Side-chain swaps in an antibody Fv modelled against an alkaline-shock protein

The target, an alkaline-shock protein from Erysipelotrichaceae: MAQEYIAMNTKEKGLVALSTEVFSSIAAVCVEEDQAVELADKKAFKNAIQSKVVNDRLHIIVNVKVKYNSNVPDVASNLQRKIYENIKHMCDIEPEEIDIRVIGFDFKE

The starting Fv, with each chain numbered sequentially from its first residue: VH: QVQLVQSGAEVKKPGSSVKVSCKASGGTFSSYESSWVRQAPGQGLEWMGSIDLILDTANYAQKFQGRVTITADESTSTAYMELSSLRSEDTAVYYCARIQYLMFLHWGQGTLVTVSS VL: DIQMTQSPSSVSASVGDRVTITCRASQGINHDLNWYQQKPGKAPKLLIYAANNLWSGVPSRFSGSGSGTDFTLTISSLQPEDFATYYCQQFKSGYTFGQGTKVEIK

Folding the sequences together gives this model.
Amino acid sequence: MAQEYIAMNTKEKGLVALSTEVFSSIAAVCVEEDQAVELADKKAFKNAIQSKVVNDRLHIIVNVKVKYNSNVPDVASNLQRKIYENIKHMCDIEPEEIDIRVIGFDFKE
Amino acid sequence: QVQLVQSGAEVKKPGSSVKVSCKASGGTFSSYESSWVRQAPGQGLEWMGSIDLILDTANYAQKFQGRVTITADESTSTAYMELSSLRSEDTAVYYCARIQYLMFLHWGQGTLVTVSS
Amino acid sequence: DIQMTQSPSSVSASVGDRVTITCRASQGINHDLNWYQQKPGKAPKLLIYAANNLWSGVPSRFSGSGSGTDFTLTISSLQPEDFATYYCQQFKSGYTFGQGTKVEIK
């Protein structure tokens, strides 16, 4: 079982590294706060969100269900932006890709 | 914008196999589910199967299960569809497409496969 | 697999006519249905998603309705560029297209 991480670009002495689980947790919070979506697996967000590092670039996949009668492209784009901005703000990392995957639609709740 | 370019037309004999390629270029945040849809002359659209390009898992329509194999090469951004045990009824235009948000949003130009005895 | 049945198979209409195309699923699919337009020699283009949502850049004369098993695509005032074949496609379980409805100029 391999654990992935990304090193922070700092001018300080020593290496600071962030586990990919940090980025998945930030994404999960963004989804929880968005009323138009929910994670595909509410009980285990690790199954709904995958974060990995490829060529020193962060890639995130988020599997969601979208509320019926939502504008799906707008919902996905807004969530993607929120995740990007939060990771950049909190971690000073620019994700290479944030893939919002709609796996179904839900009435609510 | 995502562009999908497919391999050229092929003529095949019954009982043989065909492998059609679909190279993606351009675009960013594009769908990672690659799909194949065929259309026989004068007929409608028929979904064959799809593959998740990141998870490398494939799903097939029941009609094609056992005859079709869909694969992808992430390093070249190319998806492949191989159809075996060809029959004359398999003569069709074969499209690759990208599925995003459960929608077929981007399509290749189509590849004519003719199966003649 | 879920079967999708379109009617009519073809319709002959004049510019300005209202055209209605129906699609019936073999089992309930909630709102999990898309509509596509295909012109000869071209790949299909998305018109309507999730039963009634107009895709970006699609003219407002196109609309979709229905839920469960019965769905309708309506073109409120047919234009010359609308002569094409139209397909419904379910996404409740796998993907299945209807057999198509050809719209021809009268």
């Amino acid at each position: 079982m391999a654990q992935e991480y990304i090193a922070m670009n700092t001018k300080e002495k020593g290496l600071v590294a962030l586990s990919t689980e940090v980025f998945s947790s930030i994404a999960a919070v963004c989804v929880e706060e968005d009323q138009a979506v929910e994670l595909a697996d509410k009980k285990a967000f690790k199954n709904a969100i995958q974060s990995k590092v490829v060529n020193d670039r962060l890639h995130i996949i988020v599997n969601v269900k979208v509320k019926y009668n939502s504008n799906v492209p707008d919902v996905a784009s807004n969530l993607q932006r929120k995740i990007y901005e939060n990771i950049k703000h909190m971690c000073d990392i620019e994700p290479e890709e944030i893939d919002i995957r709609v796996i179904g639609f839900d009435f609510k709740e | 914008q995502v562009q999908l370019v497919q391999s050229g037309a092929e003529v095949k004999k019954p009982g043989s196999s065909v492998k059609v390629s679909c190279k993606a270029s351009g675009g960013t945040f594009s769908s990672y589910e690659s799909s194949w849809v065929r259309q026989a002359p004068g007929q409608g659209l028929e979904w064959m199967g799809s593959i998740d390009l990141i998870l490398d898992t494939a799903n097939y329509a029941q009609k094609f299960q056992g005859r079709v194999t869909i694969t992808a090469d992430e390093s070249t951004s190319t998806a492949y569809m191989e159809l075996s045990s060809l029959r004359s009824e398999d003569t069709a235009v074969y499209y690759c497409a990208r599925i995003q948000y459960l929608m077929f949003l981007h399509w290749g130009q189509g590849t004519l496969v003719t199966v003649s005895s | 697999d879920i079967q999708m049945t379109q009617s009519p198979s073809s319709v002959s209409a004049s510019v300005g006519d209202r055209v209605t195309i129906t699609c019936r699923a073999s089992q309930g699919i909630n709102h999990d249905l898309n509509w596509y337009q295909q012109k000869p020699g071209k790949a299909p283009k998305l018109l309507i998603y999730a039963a009634n949502n107009l895709w970006s850049g699609v003219p407002s004369r196109f609309s979709g309705s229905g839920s469960g098993t019965d769905f309708t695509l309506t073109i409120s005032s047919l234009q010359p560029e609308d002569f094409a074949t139209y397909y419904c496609q379910q996404f409740k379980s796998g993907y299945t297209f209807g057999q198509g409805t050809k719209v021809e100029i009268k």

Every structure and outcome here reflects a computer model's reading of the interface, and none was measured in a laboratory.

1. The first design combined heavy-chain L102T with light-chain N30E and Y49L. L102, in CDR-H3, lay against the target's V102, I103 and F105, while N30 grazed Y68. Framework residue Y49 packed against the target's V72 and hydrogen-bonded to its backbone. The predicted effect was strongly negative, and no reliable binding pose emerged. Threonine offers less nonpolar surface than leucine, and leucine lacks tyrosine's hydroxyl, so either loss may have mattered.

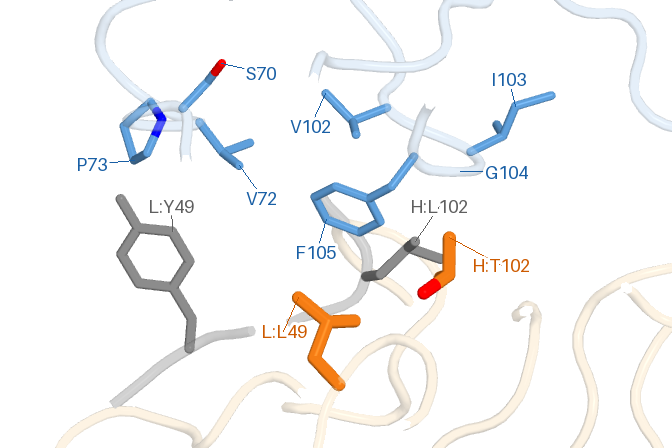
Heavy-chain L102T and light-chain Y49L near the target's V72, V102, I103 and F105, with old side chains gray, new ones orange and target residues blue. Here and below, any dashes link polar atoms that lie close in one sampled model; the description keeps to bonds found in a majority of the models.

2. Light-chain D32, in CDR-L1, formed a hydrogen bond with the target's Y68. Swapping it alone, as D32F, had a large negative predicted effect. The model could not place the antibody with confidence. Phenylalanine removed the bond and added a bulky ring, and either change might have been responsible.

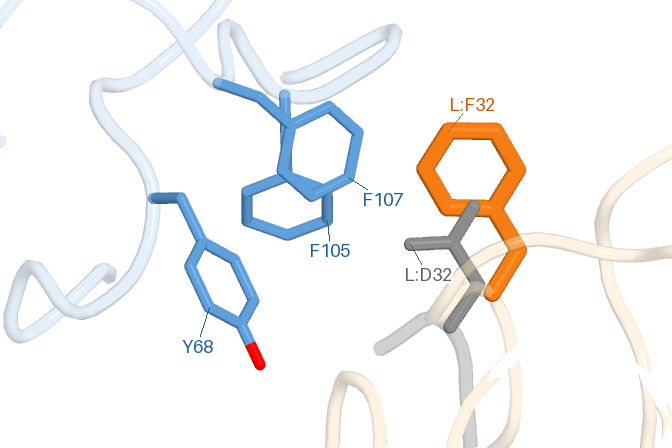
Light-chain D32F beside the target's Y68, F105 and F107.

3. Heavy-chain F29Y was paired with heavy-chain L102N. F29 had no lasting contact with the target, whereas L102 covered V102, I103 and F105. The predicted effect was sharply negative, leaving no dependable complex to inspect. A polar amide is a poor match for those nonpolar side chains, which made L102N the likelier cause, though it was not tested alone.

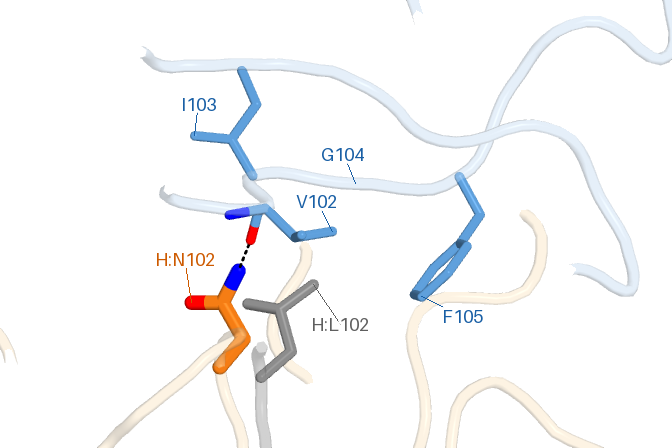
Heavy-chain L102N with the target's V102, I103, G104 and F105.

4. The swap D52N replaced a carboxylate in heavy-chain CDR-H2 that formed a salt bridge with the target's R101. The predicted effect was again strongly negative, and the pose became uncertain. Asparagine has nearly the shape of aspartate but no charge, so the result pointed to the charge pairing as an anchor of the modelled complex.

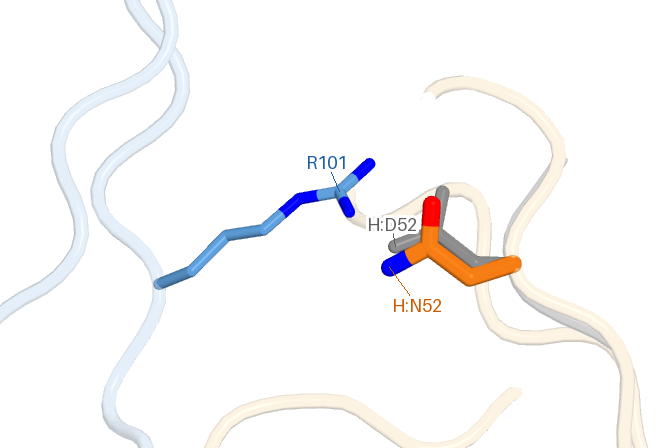
Heavy-chain D52N near the target's R101, with the variant overlaid on the earlier design's pose.

5. Heavy-chain D52E and L102V were made together with light-chain Y49M. The old residues supplied, respectively, the salt bridge to the target's R101, the packing on V102 through F105, and the hold on V72. This design had a large negative predicted effect and gave no trustworthy pose. Glutamate kept the charge and valine stayed nonpolar, but both changed the side chain's reach, while methionine gave up a ring and a hydroxyl. Their contributions could not be separated.

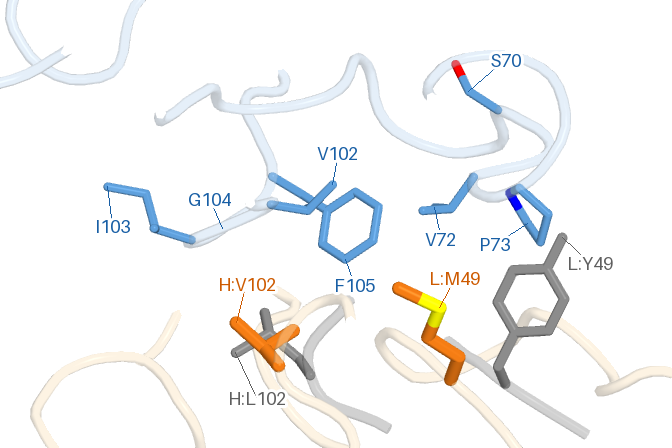
Light-chain Y49M and heavy-chain L102V near the target's V72, P73, V102, I103 and F105.

6. Heavy-chain F29G removed a CDR-H1 side chain that made no persistent contact with the target. The predicted effect was neutral, and the starting antibody remained the working design. Glycine made no lasting contact either, suggesting that this position added little to the interface. The result did not establish whether the antibody's own fold would tolerate losing the ring.

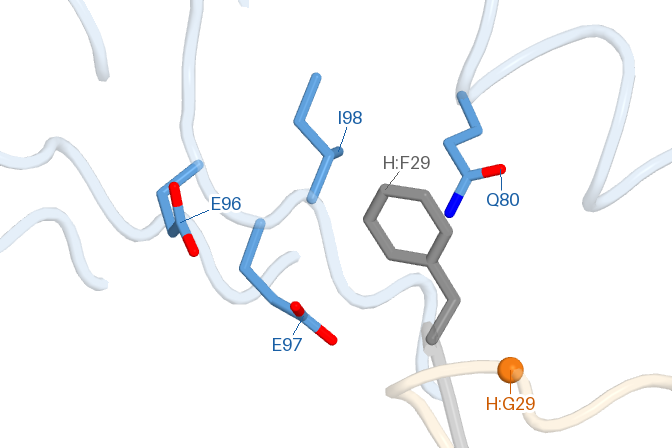
Heavy-chain F29G with the target's Q80, E96, E97 and I98.

7. Light-chain D32S shortened and neutralized the residue that hydrogen-bonded to the target's Y68. The predicted effect was strongly positive, and this became the working design. Serine only brushed the target's F107, but light-chain N30 now packed against that ring, and heavy-chain S31 gained a backbone hydrogen bond with R101. The bond from D32 was evidently dispensable. Taken with D32F, the result suggested that a small, uncharged residue let the antibody settle better than either a carboxylate or a large ring did.

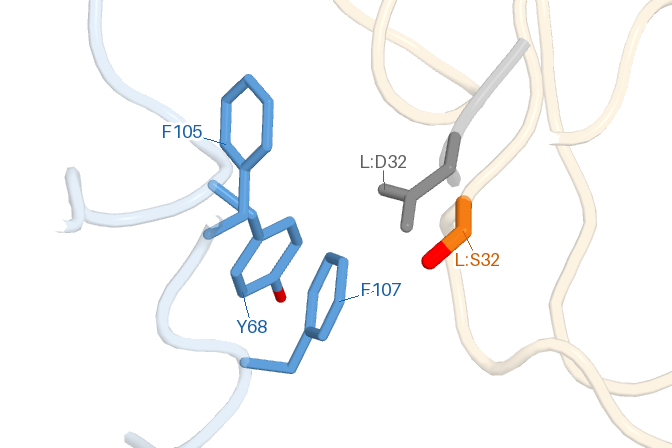
Light-chain D32S beside the target's Y68, F105 and F107.

8. Heavy-chain Y101M and L102Y were combined with light-chain N52S. In the working design, Y101 rested on the target's V72, A76 and V102, L102 lay along I103, G104 and F105, and N52 skimmed Y68 and N69. The predicted effect was heavily negative, with no credible pose. Removing a ring from one CDR-H3 position and adding one at the next may have spoiled the loop's fit.

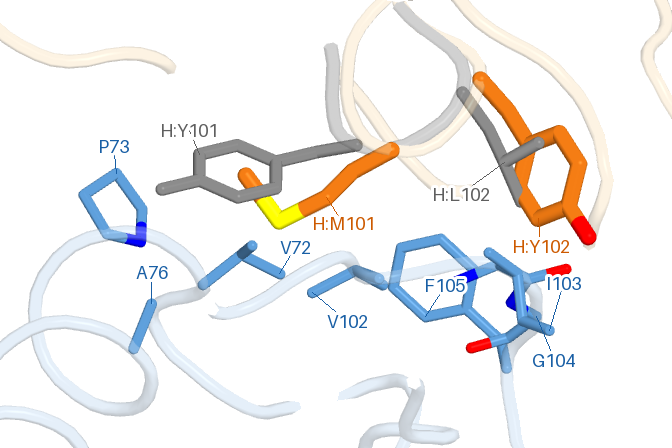
Heavy-chain Y101M and L102Y overlaid on the earlier design's pose, near the target's V72, A76, V102, I103 and F105.

9. Heavy-chain S31 hydrogen-bonded to the target's D99 and, through the backbone, to R101. With the swap S31H, the predicted effect was negligible, so serine stayed. Histidine preserved both bonds and added packing against I61 and D99. The site apparently had room for a ring, although the extra contact brought no clear benefit.

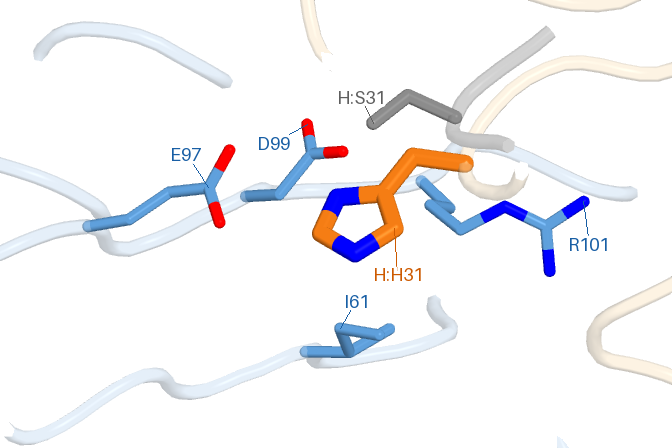
Heavy-chain S31H with the target's I61, E97, D99 and R101.

10. Heavy-chain L55K was tried with light-chain N53P. L55 had only glancing contact with the target's R101, and N53 hydrogen-bonded to the backbone of Y68. The predicted effect was negative, and neither swap was kept. Lysine found no stable partner, while proline packed against N69 without the hydrogen bond. That lost bond, proline's constraint on CDR-L2, or a positive charge near R101 could each have contributed.

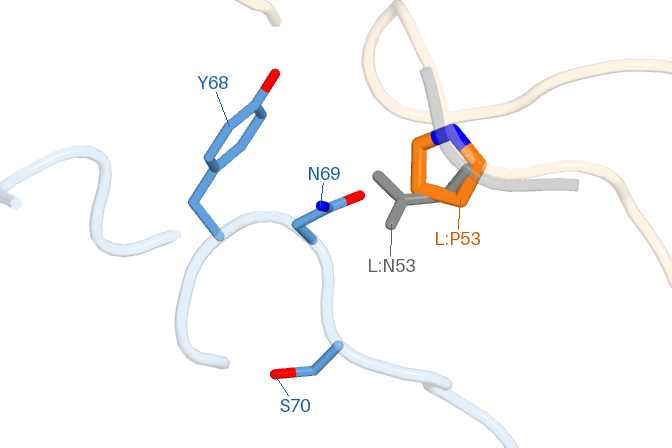
Light-chain N53P beside the target's Y68, N69 and S70.

11. This design carried heavy-chain Y32H and Y101W plus light-chain N30E. Y32 had no regular target contact, Y101 packed against the target's V72, A76 and V102, and N30 lay on F107. The predicted effect was positive, and all three swaps entered the working design. Tryptophan kept tyrosine's contacts, reached P73 and hydrogen-bonded to the backbone of I100. Heavy-chain H32 stayed out of contact, light-chain E30 remained on F107, and light-chain Y49 lost its packing on F105. The indole, with its broad face and NH donor, was the most plausible source of the gain, but it was not isolated.

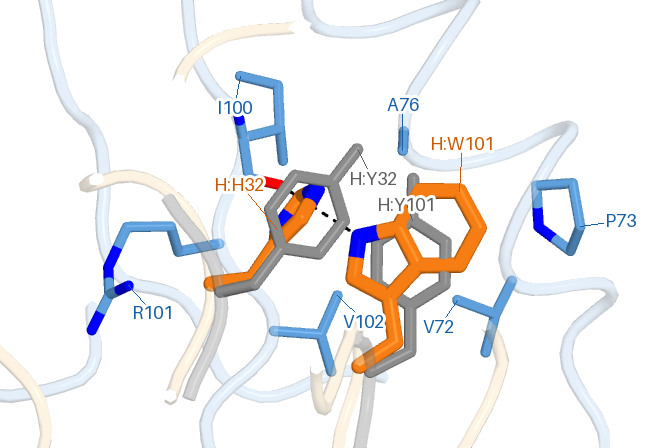
Heavy-chain Y101W and Y32H with the target's V72, P73, A76, I100 and V102.

12. Heavy-chain I54W and M103F accompanied light-chain F91I. I54 packed against the target's I61 and R101, M103 against V72, and F91 against F105. Together they had a strongly negative predicted effect. W54 hydrogen-bonded to the target's Q50 and lay on Q50, K52 and I61, but left R101. F103 still met V72, whereas I91 scarcely reached F105. Heavy-chain L102 gained contact with V102, yet heavy-chain T28 lost its hold on E97 and S31 its backbone bond to R101. The larger side chains may have displaced CDR-H1 while the smaller one loosened the light chain's grip.

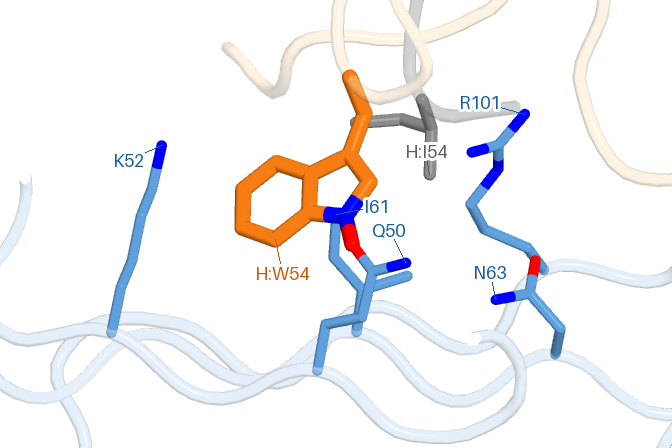
Heavy-chain I54W among the target's Q50, K52, I61, N63 and R101.

13. Heavy-chain W101L and light-chain F91R each replaced an aromatic residue. W101 covered the target's V72, P73, A76 and V102 and bonded to the I100 backbone, while F91 packed against F105. The predicted effect was steeply negative, and the model settled on no convincing arrangement. Leucine could supply neither the indole's surface nor its hydrogen bond, and arginine brought a charge to a nonpolar contact. Either could explain the result.

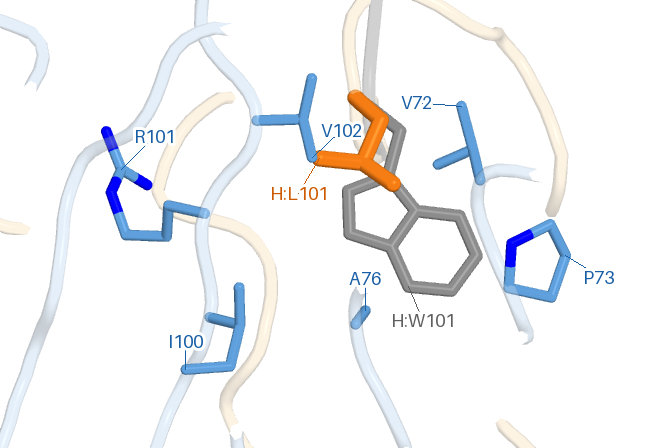
Heavy-chain W101L overlaid on the earlier design's pose, near the target's V72, P73, A76, I100 and V102.

14. Heavy-chain W101Y and light-chain E30N and S32D restored three starting residues. W101 had occupied the target's patch around V72 and bonded to I100, E30 had packed against F107, and S32 had just touched it. The predicted effect was strongly negative. Tyrosine kept the packing but lost the I100 bond, and both light-chain residues fell out of steady contact. Heavy-chain T28 and S31 also lost their bonds to E97 and R101. Fresh packing by heavy-chain L102 and light-chain Y49 and N52 did not compensate. Because heavy-chain H32 remained, that swap seemed insufficient by itself to sustain the earlier gains.

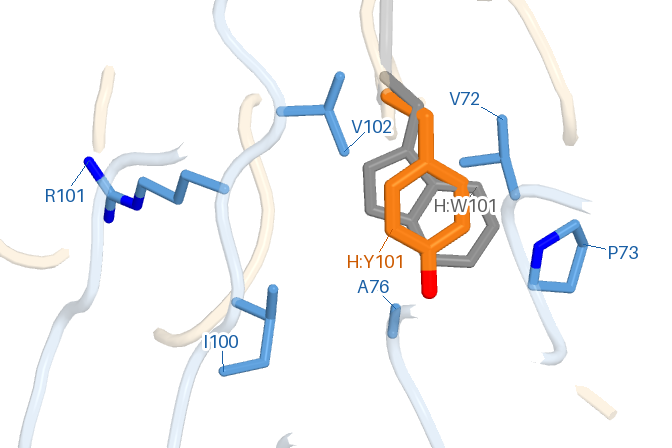
Heavy-chain W101Y with the target's V72, P73, A76, I100 and V102.

15. Heavy-chain S31Y was joined by light-chain N53T. S31 bonded to the target's D99 and R101, and N53 by now only grazed Y68, N69 and S70. The predicted effect was positive, making this the working design. Tyrosine gave up the D99 bond but kept the backbone bond to R101, lay across H59, I61, E97 and D99, and hydrogen-bonded to H59. T53 stayed peripheral, while neighboring light-chain N52 gained packing on Y68 and a bond to N69. Heavy-chain T28 stopped packing against E97. Tyrosine's reach across the target's strands, longer than histidine's, may have helped, but so may the adjustment in CDR-L2.

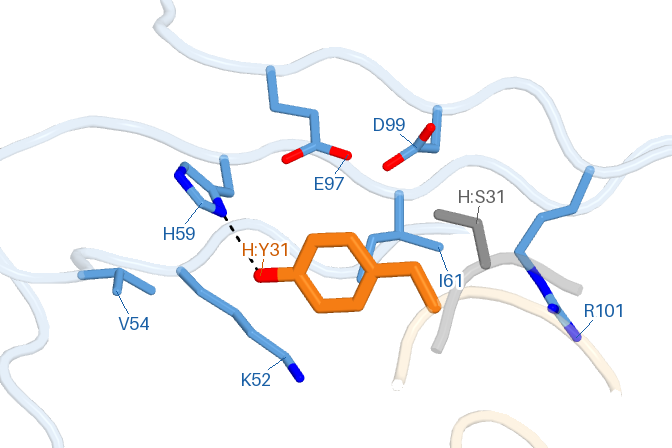
Heavy-chain S31Y with the target's H59, I61, E97, D99 and R101.

16. Heavy-chain L102F was paired with light-chain Y49D. L102 lay along the target's I103, G104 and F105, and Y49 packed against V72 while bonding to the backbones of S70 and V72. A large negative predicted effect followed, with no well-defined pose. Phenylalanine may have been too bulky for leucine's place, and aspartate was probably too short and polar to stand in for tyrosine.

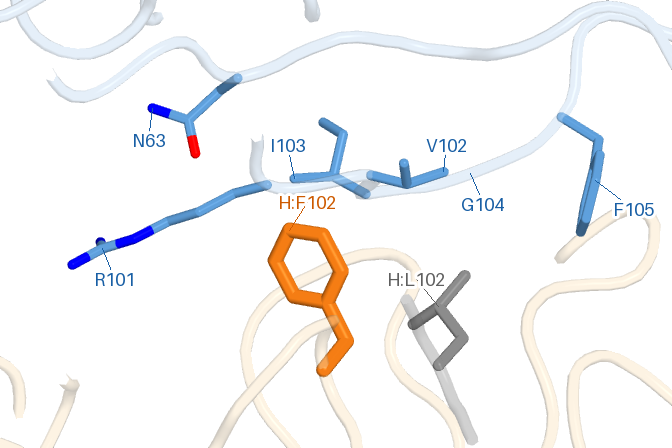
Heavy-chain L102F near the target's R101, V102, I103, G104 and F105.

17. Heavy-chain Y31W was combined with light-chain Y49S and F91M. Y31 spanned the target's H59, I61, E97 and D99, Y49 held S70 and V72, and F91 met F105. The predicted effect was severely negative, and the antibody's placement was unresolved. Stripping two rings from the light chain may have been enough, so tryptophan at heavy-chain position 31 could not be judged separately.

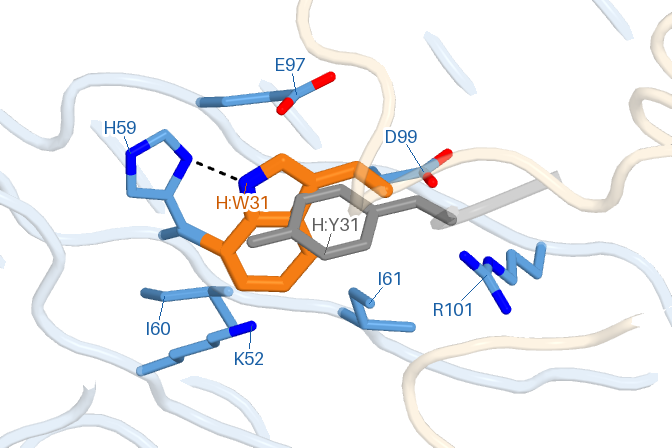
Heavy-chain Y31W near the target's H59, I61, E97, D99 and R101.

18. Heavy-chain Y31F was made with light-chain H31P and F91E. Y31 bonded to the target's H59 and R101, H31 bonded to Y68 and packed against Y68 and F107, and F91 lay on F105. The predicted effect was strongly negative. F31 packed against K52, I61, E97 and D99 but made neither bond. P31 touched Y68 and F105 without a hydrogen bond, and E91 hardly met F105. Heavy-chain L55 left I103, and L102 exchanged G104 and F105 for V102. Light-chain E30 gained a bond to Y68, which apparently could not offset the lost bonds and the weaker packing around F105.

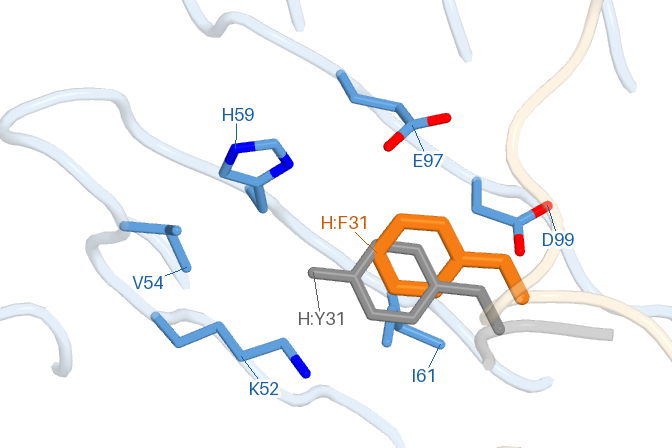
Heavy-chain Y31F with the target's K52, H59, I61, E97 and D99.

Design 15 was the best overall, with a confidently modelled interface and a large predicted advantage over the start. It carried heavy-chain S31Y, Y32H and Y101W and light-chain N30E, D32S and N53T.

Its sequence was: VH: QVQLVQSGAEVKKPGSSVKVSCKASGGTFSYHESSWVRQAPGQGLEWMGSIDLILDTANYAQKFQGRVTITADESTSTAYMELSSLRSEDTAVYYCARIQWLMFLHWGQGTLVTVSS VL: DIQMTQSPSSVSASVGDRVTITCRASQGIEHSLNWYQQKPGKAPKLLIYAANTLWSGVPSRFSGSGSGTDFTLTISSLQPEDFATYYCQQFKSGYTFGQGTKVEIK

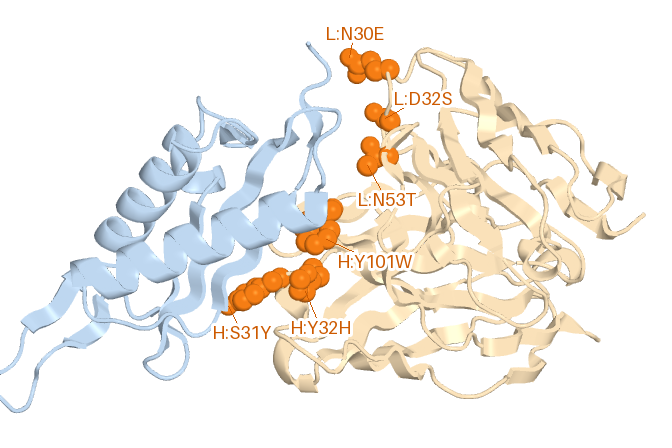
The whole final complex, with the target pale blue, the antibody pale orange and the side chains that differ from the start shown as orange spheres.

The predictions favored a binder that paired the target's R101 with a negative charge and covered the nearby nonpolar surfaces closely. Heavy-chain D52 supplied the charge, with I54 packed alongside. Heavy-chain position 101 suited a broad aromatic, with tryptophan covering V72, P73, A76 and V102 and bonding to the I100 backbone. Leucine at heavy-chain 102 and phenylalanine at light-chain 91 served the stretch from I103 to F105, and light-chain Y49 provided a ring and a hydroxyl for the region around V72. At the edges, the best design used heavy-chain Y31 to reach H59 and light-chain H31 and N52 to hydrogen-bond with Y68. A small, neutral serine was preferred at light-chain 32.

The clearest things to avoid, each shown by a single swap, were neutralizing heavy-chain D52 and placing aspartate or phenylalanine at light-chain 32. Every design that replaced heavy-chain L102, light-chain Y49 or light-chain F91 also fared much worse, though always alongside other swaps. Added contacts alone were a poor guide, and the predictions favored those gained while the hold on R101 and F105 was preserved.